# Editing a nanobody against copper resistance protein CopC

The target was copper resistance protein CopC from an unclassified Alteromonas.

Target sequence: MAIVAGFSQQVLAHVSVTDTTPEDNAMLMASPENVSLTFSKASRVAKLTMKNSQGEKLETDFSPTKEAVVNFTLPISKLNPDTYTVDVTFFGEDGHKMKHSFSFMVH

Starting nanobody, numbered sequentially rather than by an antibody scheme: EVQLQASGGGLVQAGGSLRLSCAASRSLSGLIYAGWYRQAPGKQRELVASINFSGITNYPDSVKGRFAISRDNAENTVYLQMNSLKPEDTAVYYCNTEWLDGDEFWGQGTQVTVSS

Predicted starting complex, target first:
């Protein structure tokens, strides 16, 4: 029946993360100055959390974006040697909620 | 930690209306997403309304034009207005929220029963 259009719209509206800095599973010799994401289509970034290997959330200056962006960059404070996981919640222009996670190590 | 209290369900005749409430234990200023889901016996849980931090709402075709999600920052509550109810809307309704400083949280279900 004609319900296929609803599913097709959600699938067609999906946005993916095409690149991150640091790259997922990167091993860095020094603390990065920022974390960034590139989206396949402009997206509103609603939440970003960063956790160390013990699961402790780090304080950041993150705030939700006011407009949809293809490139998002968050300056961060100097990190101690550890493994970090970044979790991001973002919304496409149709309001669909999406999530992405990446990790990196600082020596 | 956010606690969610869902209420407002009950028995209503077809064509009637109900308003469900999802009261949060804290200010909605950090709310980035709220959704209402329903589950009838033997069926999978399905989204029936959502609102994001930009105010954009989404509804499946089965309820579009009959259901409306809204939020009230003064009462820390997310609402689902359900109009023109049909027996097919009979289900347990759940609210779900995601927060800037937290994860996703689910309220307890509230039963909605629509009689013909």
């Amino acid at each position: 029946m004609a319900i296929v259009a609803g599913f097709s719209q959600q699938v067609l509206a999906h946005v993916s993360v095409t690149d991150t800095t640091p790259e997922d599973n990167a091993m860095l010799m020094a603390s990065p100055e920022n974390v960034s994401l590139t989206f396949s289509k402009a997206s509103r970034v609603a939440k970003l959390t960063m956790k160390n290997s013990q699961g402790e959330k780090l304080e950041t200056d993150f705030s939700p974006t006011k407009e949809a962006v293809v490139n998002f960059t968050l300056p961060i404070s100097k990190l101690n040697p550890d493994t970090y996981t970044v979790d991001v919640t973002f919304f496409g222009e149709d309001g669909h909620k999406m999530k992405h996670s990446f990790s990196f190590m600082v020596h | 930690e956010v606690q969610l209290q869902a209420s407002g369900g009950g028995l209503v005749q077809a064509g009637g209306s109900l308003r469900l409430s999802c009261a949060a234990s804290r200010s909605l200023s950090g709310l980035i997403y709220a959704g209402w889901y329903r589950q009838a016996p033997g069926k999978q849980r399905e989204l029936v309304a959502s609102i994001n931090f930009s105010g954009i709402t989404n509804y499946p075709d089965s309820v579009k034009g009959r259901f409306a999600i809204s939020r009230d920052n003064a009462e820390n509550t997310v609402y689902l207005q359900m109009n023109s109810l049909k027996p097919e809307d009979t289900a347990v309704y759940y609210c779900n929220t995601e927060w800037l400083d937290g994860d996703e949280f689910w309220g307890q279900g509230t039963q909605v029963t629509v009689s013909s």

All structures and binding effects described here were predicted by computation, and none was measured in an experiment.

## Trial 1: L100R and E104T

Both edits fell in CDR3, where Leu100 rested against target Pro64 and Glu104 formed salt bridges with target Lys97 and Lys99. Relative to the starting design, which served as the first template, the pair greatly weakened the predicted association.

The variant had no reliable pose and was dropped. Adding positive charge and removing an acid probably suited this lysine-rich surface poorly, though neither edit was tested alone.

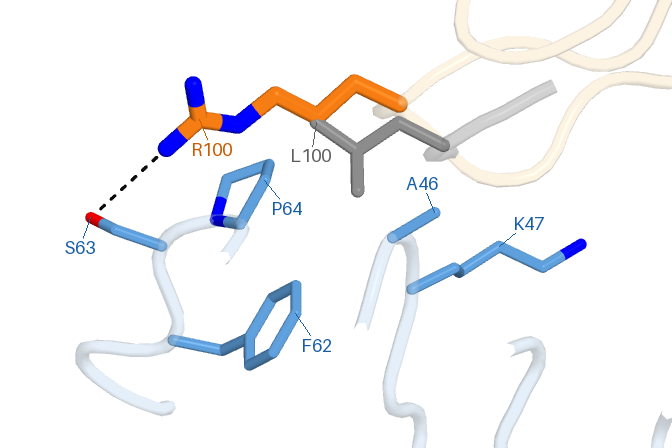
L100R near target Lys47, Phe62 and Pro64, with the old side chain gray, the new one orange and target residues blue. Throughout, dashed lines are the polar contacts of just the one model drawn; the text follows the consensus of the predictions, so the two can differ.

## Trial 2: F53W and D101Y

Phe53 in CDR2 lay against target Arg44, Ala46, Pro64 and Phe91, while Asp101 in CDR3 only grazed target Lys57. It seemed that F53W with D101Y left predicted affinity far lower, and the template stood.

No dependable binding geometry emerged. Tryptophan may have been too bulky for the site, but the loss of another acid could also have mattered.

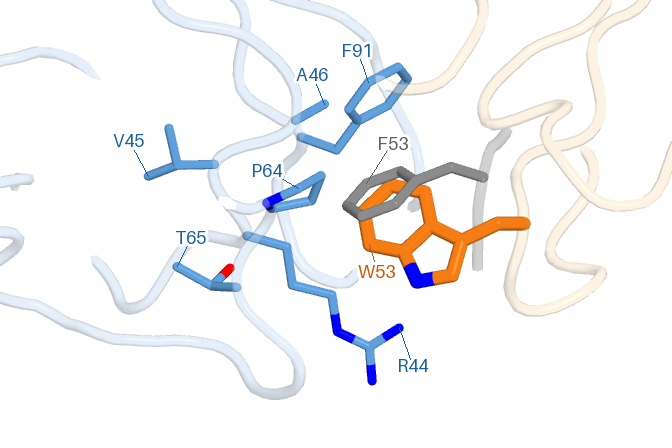
F53W among target Arg44, Ala46, Pro64 and Phe91.

## Trial 3: I32L, Y33D and F53W

Here F53W accompanied two CDR1 edits. Ile32 had touched target Ala46 and Lys47, and Tyr33 had lain against target Phe91 and Lys97. The variant's computed affinity sank far below the template's.

It could not be placed with confidence and was discarded. Trading an aromatic ring for a short, charged side chain beside target Phe91 was plausibly costly, although the three effects could not be separated.

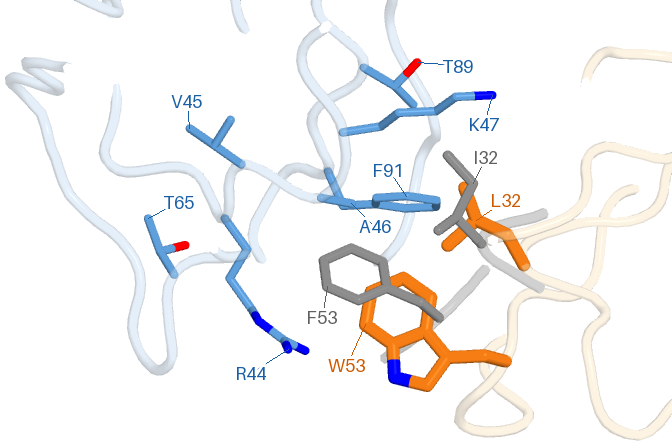
F53W and I32L with target Arg44, Ala46, Lys47 and Phe91.

## Trial 4: N58K, W99L and E104K

Asn58 in CDR2 hydrogen-bonded to the backbone of target Asp94. In CDR3, Trp99 bonded through its own backbone to target Lys47, and Glu104 paired with target Lys97 and Lys99. In predicted binding, the advantage went to the template by a wide margin.

The rejected variant gave no trustworthy contacts. Repulsion between the binder's new Lys104 and the target lysines was one likely contributor.

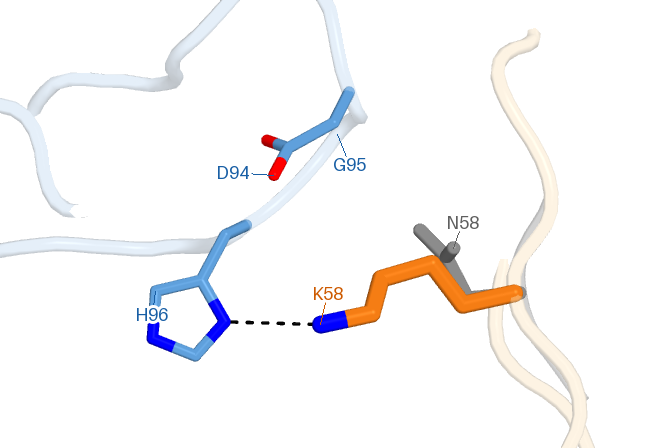
N58K beside target Asp94, Gly95 and His96.

## Trial 5: S54V

Ser54 in CDR2 made a hydrogen bond to target Arg44. Relative to the template, S54V greatly strengthened the modelled association, and the variant became the new template.

Val54 gave up the bond and packed against the same arginine. Arginine offers a hydrocarbon stalk as well as a charged tip, and covering it may have been worth more than a hydrogen bond that water could equally supply.

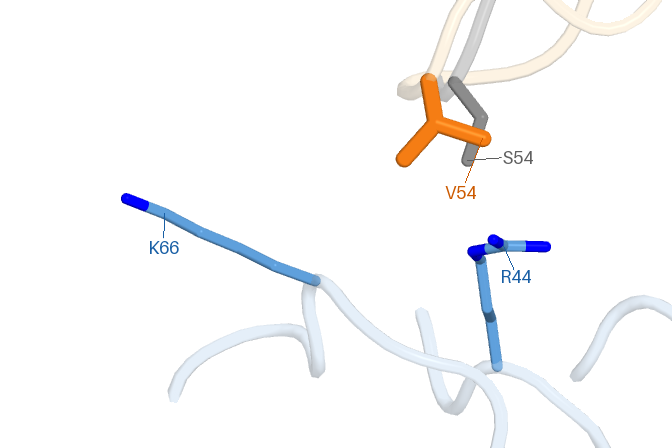
S54V beside target Arg44 and Lys66.

## Trial 6: I32V

In the new template, Ile32 of CDR1 touched target Ala46, Lys47 and Thr89. Shortening it to valine appeared to leave computed affinity much lower, so isoleucine stayed.

Val32 reached only target Ala46. Binder Glu98 also stopped packing against target Lys47, and binder Glu104 lost its salt bridge to target Lys97. Removing one carbon apparently loosened the neighbouring contacts too.

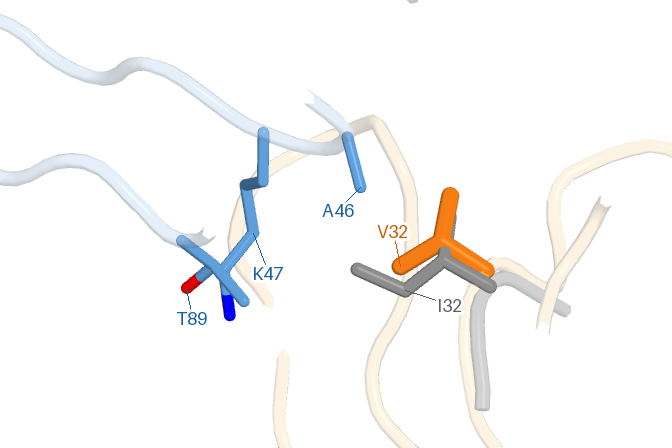
I32V with target Ala46, Lys47 and Thr89.

## Trial 7: I32Y

The same isoleucine, seated against target Ala46, Lys47 and Thr89, next became tyrosine. The variant's expected affinity fell far below the template's, and it was set aside.

With no credible pose, contacts could not explain the result. A large, flat ring may have fitted badly in space that suited a compact, branched side chain.

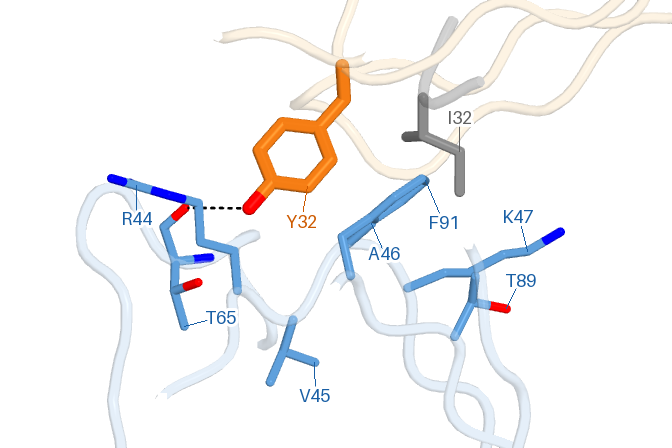
I32Y with target Ala46, Lys47, Thr89 and Phe91.

## Trial 8: F53I and E98N

Binder Phe53 contacted target Arg44, Ala46, Pro64 and Phe91. Glu98 in CDR3 formed salt bridges with target Lys47, Lys97 and Lys99 and a hydrogen bond with target Thr89. The binding prediction strongly favored the template, which was kept.

The nanobody shifted, leaving Ile53 only brushing target Arg44, while Asn98 touched target Phe91 and hydrogen-bonded to target Lys97. Binder Val54 lost target Arg44. New contacts around target Gly95 and His96 apparently could not make up for the lost packing and charge pairing.

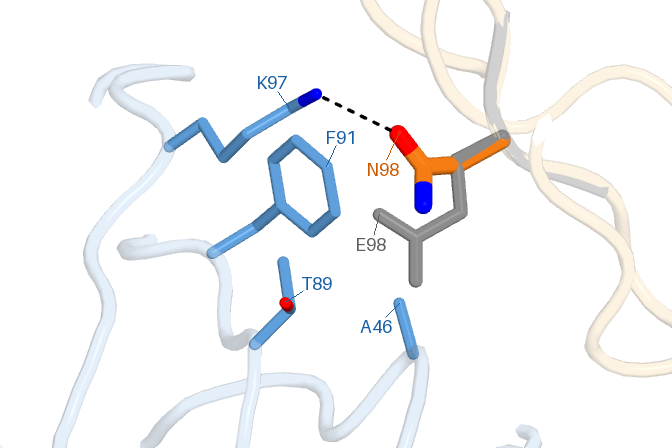
E98N near target Thr89, Phe91 and Lys97, with the old binder laid onto the new pose.

## Trial 9: I32V, N52F and F53V

Asn52 in CDR2 leaned on target Phe91, as did its neighbour Phe53, while binder Ile32 met target Ala46, Lys47 and Thr89. Compared with the template, the three edits sharply weakened the predicted association and were not kept.

In a shifted pose, Phe52 spread over target Arg44, Val45, Ala46 and Phe91, Val53 kept only target Pro64, and Val32 only target Ala46. Binder Asn58 lost its backbone partner. Moving the ring along the loop may have displaced CDR2, although I32V had already been costly alone.

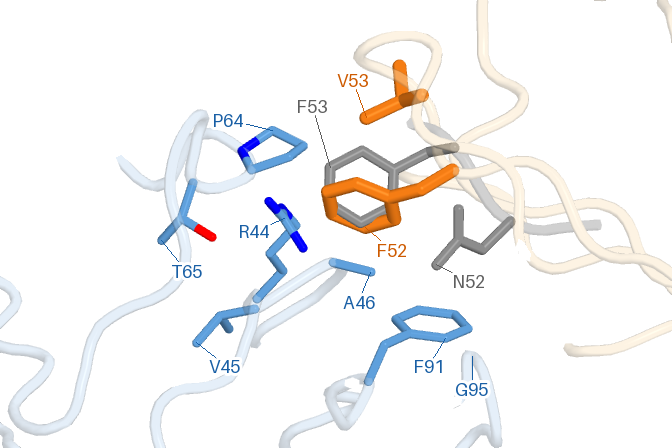
N52F and F53V with target Arg44, Ala46, Pro64 and Phe91.

## Trial 10: Y33F, F53Y and E98D

Each CDR received one edit. Tyr33 lay against target Phe91 and Lys97, Phe53 sat among target Arg44, Ala46, Pro64 and Phe91, and Glu98 paired with the target lysines. Together the edits seemed to leave predicted affinity higher, and all three entered the template.

Phe33 kept the old contacts. Tyr53 preserved the ring's packing and added hydrogen bonds to the backbone of target Val45 and Thr65. The shorter Asp98 still paired with target Lys47 and Lys97 but lost Lys99 and Thr89. The new hydroxyl was a plausible source of the gain, but no variant isolated it.

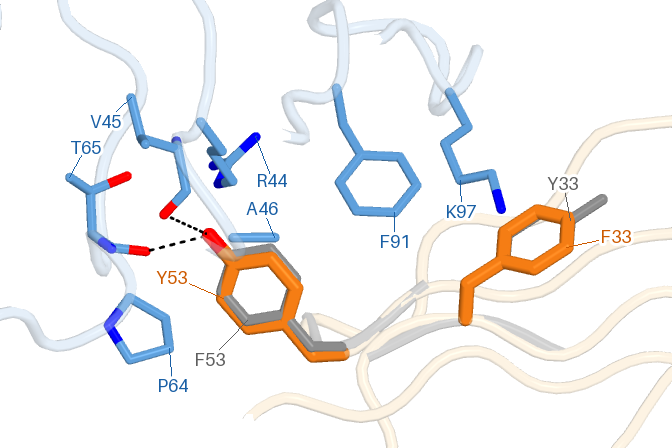
F53Y and Y33F with target Val45, Thr65, Phe91 and Lys97.

## Trial 11: L100T and G102D

In CDR3, Leu100 now touched target Phe62 and Pro64, and the backbone of Gly102 bonded to target Lys47. The variant's modelled affinity rose above the template's, and both edits were carried forward.

Thr100 let go of target Phe62, kept Pro64 and gained a hydrogen bond to the backbone of target Ala46. Asp102 retained glycine's backbone bond. The added hydrogen bond, the extra negative charge near the target lysines, or both may have helped.

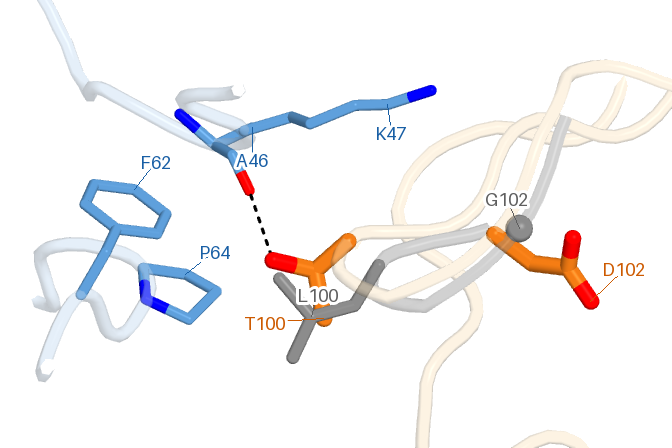
L100T and G102D with target Ala46, Lys47, Phe62 and Pro64.

## Trial 12: Y53M, N58Q and E104D

Binder Tyr53 combined ring packing with a bond to the backbone of target Thr65. Asn58 bonded to target Asp94, and Glu104 paired with target Lys97 and Lys99. On computed binding, the template held a large advantage and remained in place.

Met53 touched only target Ala46 and Pro64, and Asp104 made no lasting contact. Gln58 kept its bond and added contact with target His96, while binder Thr100 lost target Pro64. The missing ring and the shortened acid were both reasonable suspects.

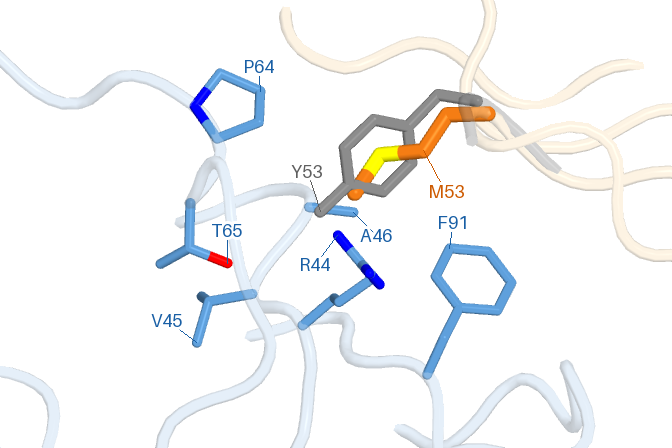
Y53M among target Arg44, Ala46, Pro64, Thr65 and Phe91.

## Trial 13: I32R, N96R and D98E

Binder Ile32 rested on target Ala46 and Lys47. In CDR3, Asn96 scarcely reached target Lys97, and Asp98 paired with target Lys47 and Lys97. Relative to the template, these edits severely weakened the expected association and were dropped.

The pose was too uncertain to read. Two arginines facing a positive surface seemed a likelier cause than Glu98, which earlier templates had accommodated.

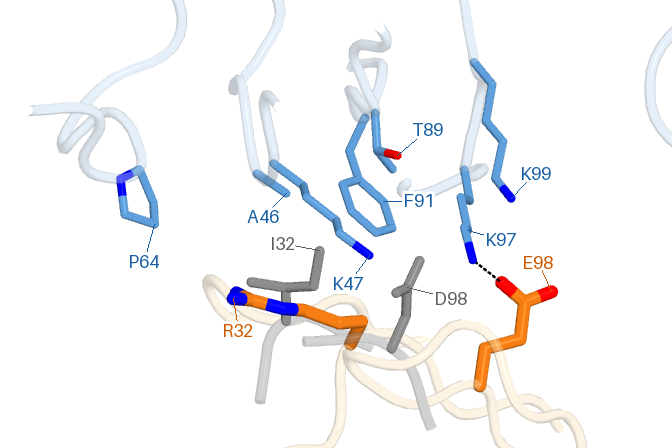
I32R and D98E with target Ala46, Lys47, Lys97 and Lys99.

## Trial 14: I56T

Ile56 in CDR2 lay against Gly95 in a target loop. I56T appeared to leave predicted affinity about where it was, and the template kept isoleucine.

Thr56 made the same contact. Both side chains branch close to the backbone, and the smaller, more polar one apparently sufficed to meet the glycine.

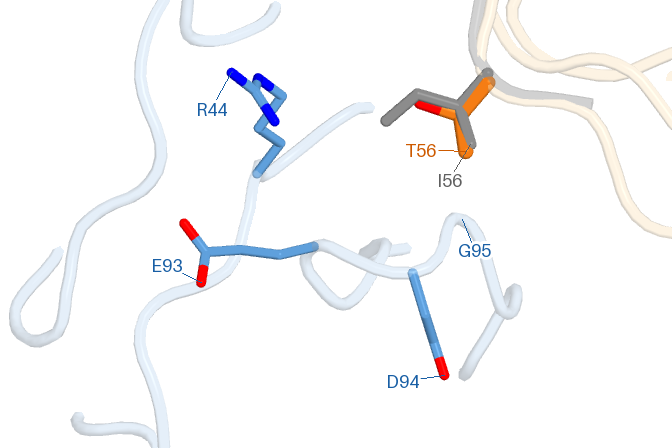
I56T beside target Glu93, Asp94 and Gly95.

## Trial 15: V54A

Val54 in CDR2 packed against target Arg44. The V54A variant's computed affinity stayed roughly level with the template's, so valine remained.

Ala54 still touched the arginine. Read alongside S54V, this suggested that a small nonpolar side chain mattered more here than valine's particular shape.

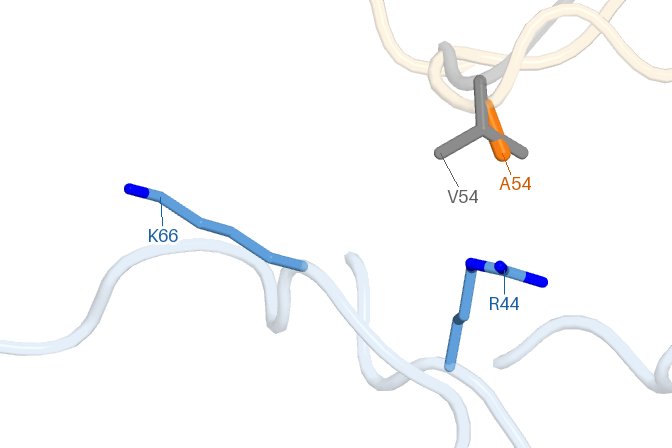
V54A beside target Arg44 and Lys66.

## Trial 16: D98N

Asp98 in CDR3 formed salt bridges with target Lys47 and Lys97. Against D98N, the advantage in predicted binding went to the template, which stood.

Asn98 merely rested against target Lys97. Binder Ile32 also lost target Lys47, and binder Glu104 lost its bridge to target Lys97. Because asparagine is nearly aspartate's size but neutral, this single edit pointed to the charge as what mattered.

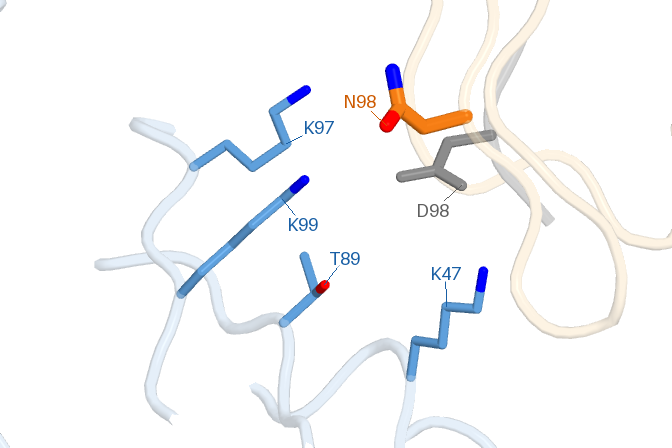
D98N with target Lys47, Thr89, Lys97 and Lys99.

## Trial 17: I32Y and I56S

Binder Ile32 touched target Ala46 and Lys47, and binder Ile56 touched target Gly95. Relative to the template, the pair greatly weakened the modelled association and was not adopted.

Tyr32 reached further, adding target Thr89 and Phe91, while Ser56 hardly met the glycine. Binder Tyr53 lost target Arg44, and binder Thr100 lost its contacts with target Ala46 and Pro64. The tyrosine, also unfavorable alone, probably gained its contacts at its neighbours' expense.

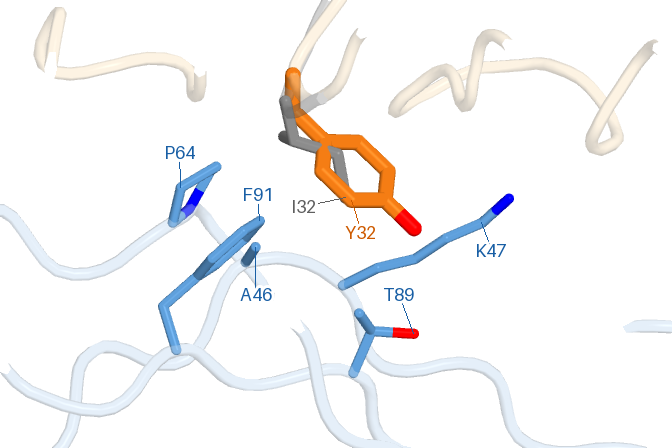
I32Y with target Ala46, Lys47, Pro64, Thr89 and Phe91.

## The final design

The best design was the template from trial 11, carrying Y33F, F53Y, S54V, E98D, L100T and G102D. It was predicted to bind far better than the starting nanobody, with a confidently modelled interface.

Final sequence: EVQLQASGGGLVQAGGSLRLSCAASRSLSGLIFAGWYRQAPGKQRELVASINYVGITNYPDSVKGRFAISRDNAENTVYLQMNSLKPEDTAVYYCNTDWTDDDEFWGQGTQVTVSS

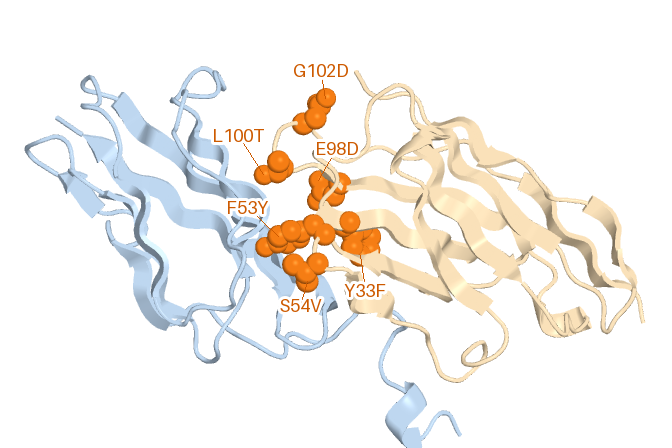
The whole final complex, with the target pale blue, the binder pale orange and side chains that differ from the start as orange spheres.

## What CopC wanted from a binder

The predictions favored an acidic CDR3 facing target Lys47, Lys97 and Lys99. Binder position 98 did best with a negative charge, and position 104 appeared to need glutamate's reach. Binder Asp103 added a salt bridge to target Lys57, while Thr100 and Asp102 were favored as a pair.

They also favored an aromatic ring at binder position 33, against target Phe91 and Lys97, and another at 53, where tyrosine could both pack and bond to the target backbone. Isoleucine fitted binder position 32 best, position 54 preferred valine or alanine to serine, and position 56 accepted isoleucine or threonine.

The clearest things to avoid were shrinking or enlarging binder Ile32 and neutralizing binder Asp98. Every variant that added lysine or arginine, or put tryptophan or a nonaromatic residue at binder position 53, was also predicted to bind far worse, although those edits always came with others.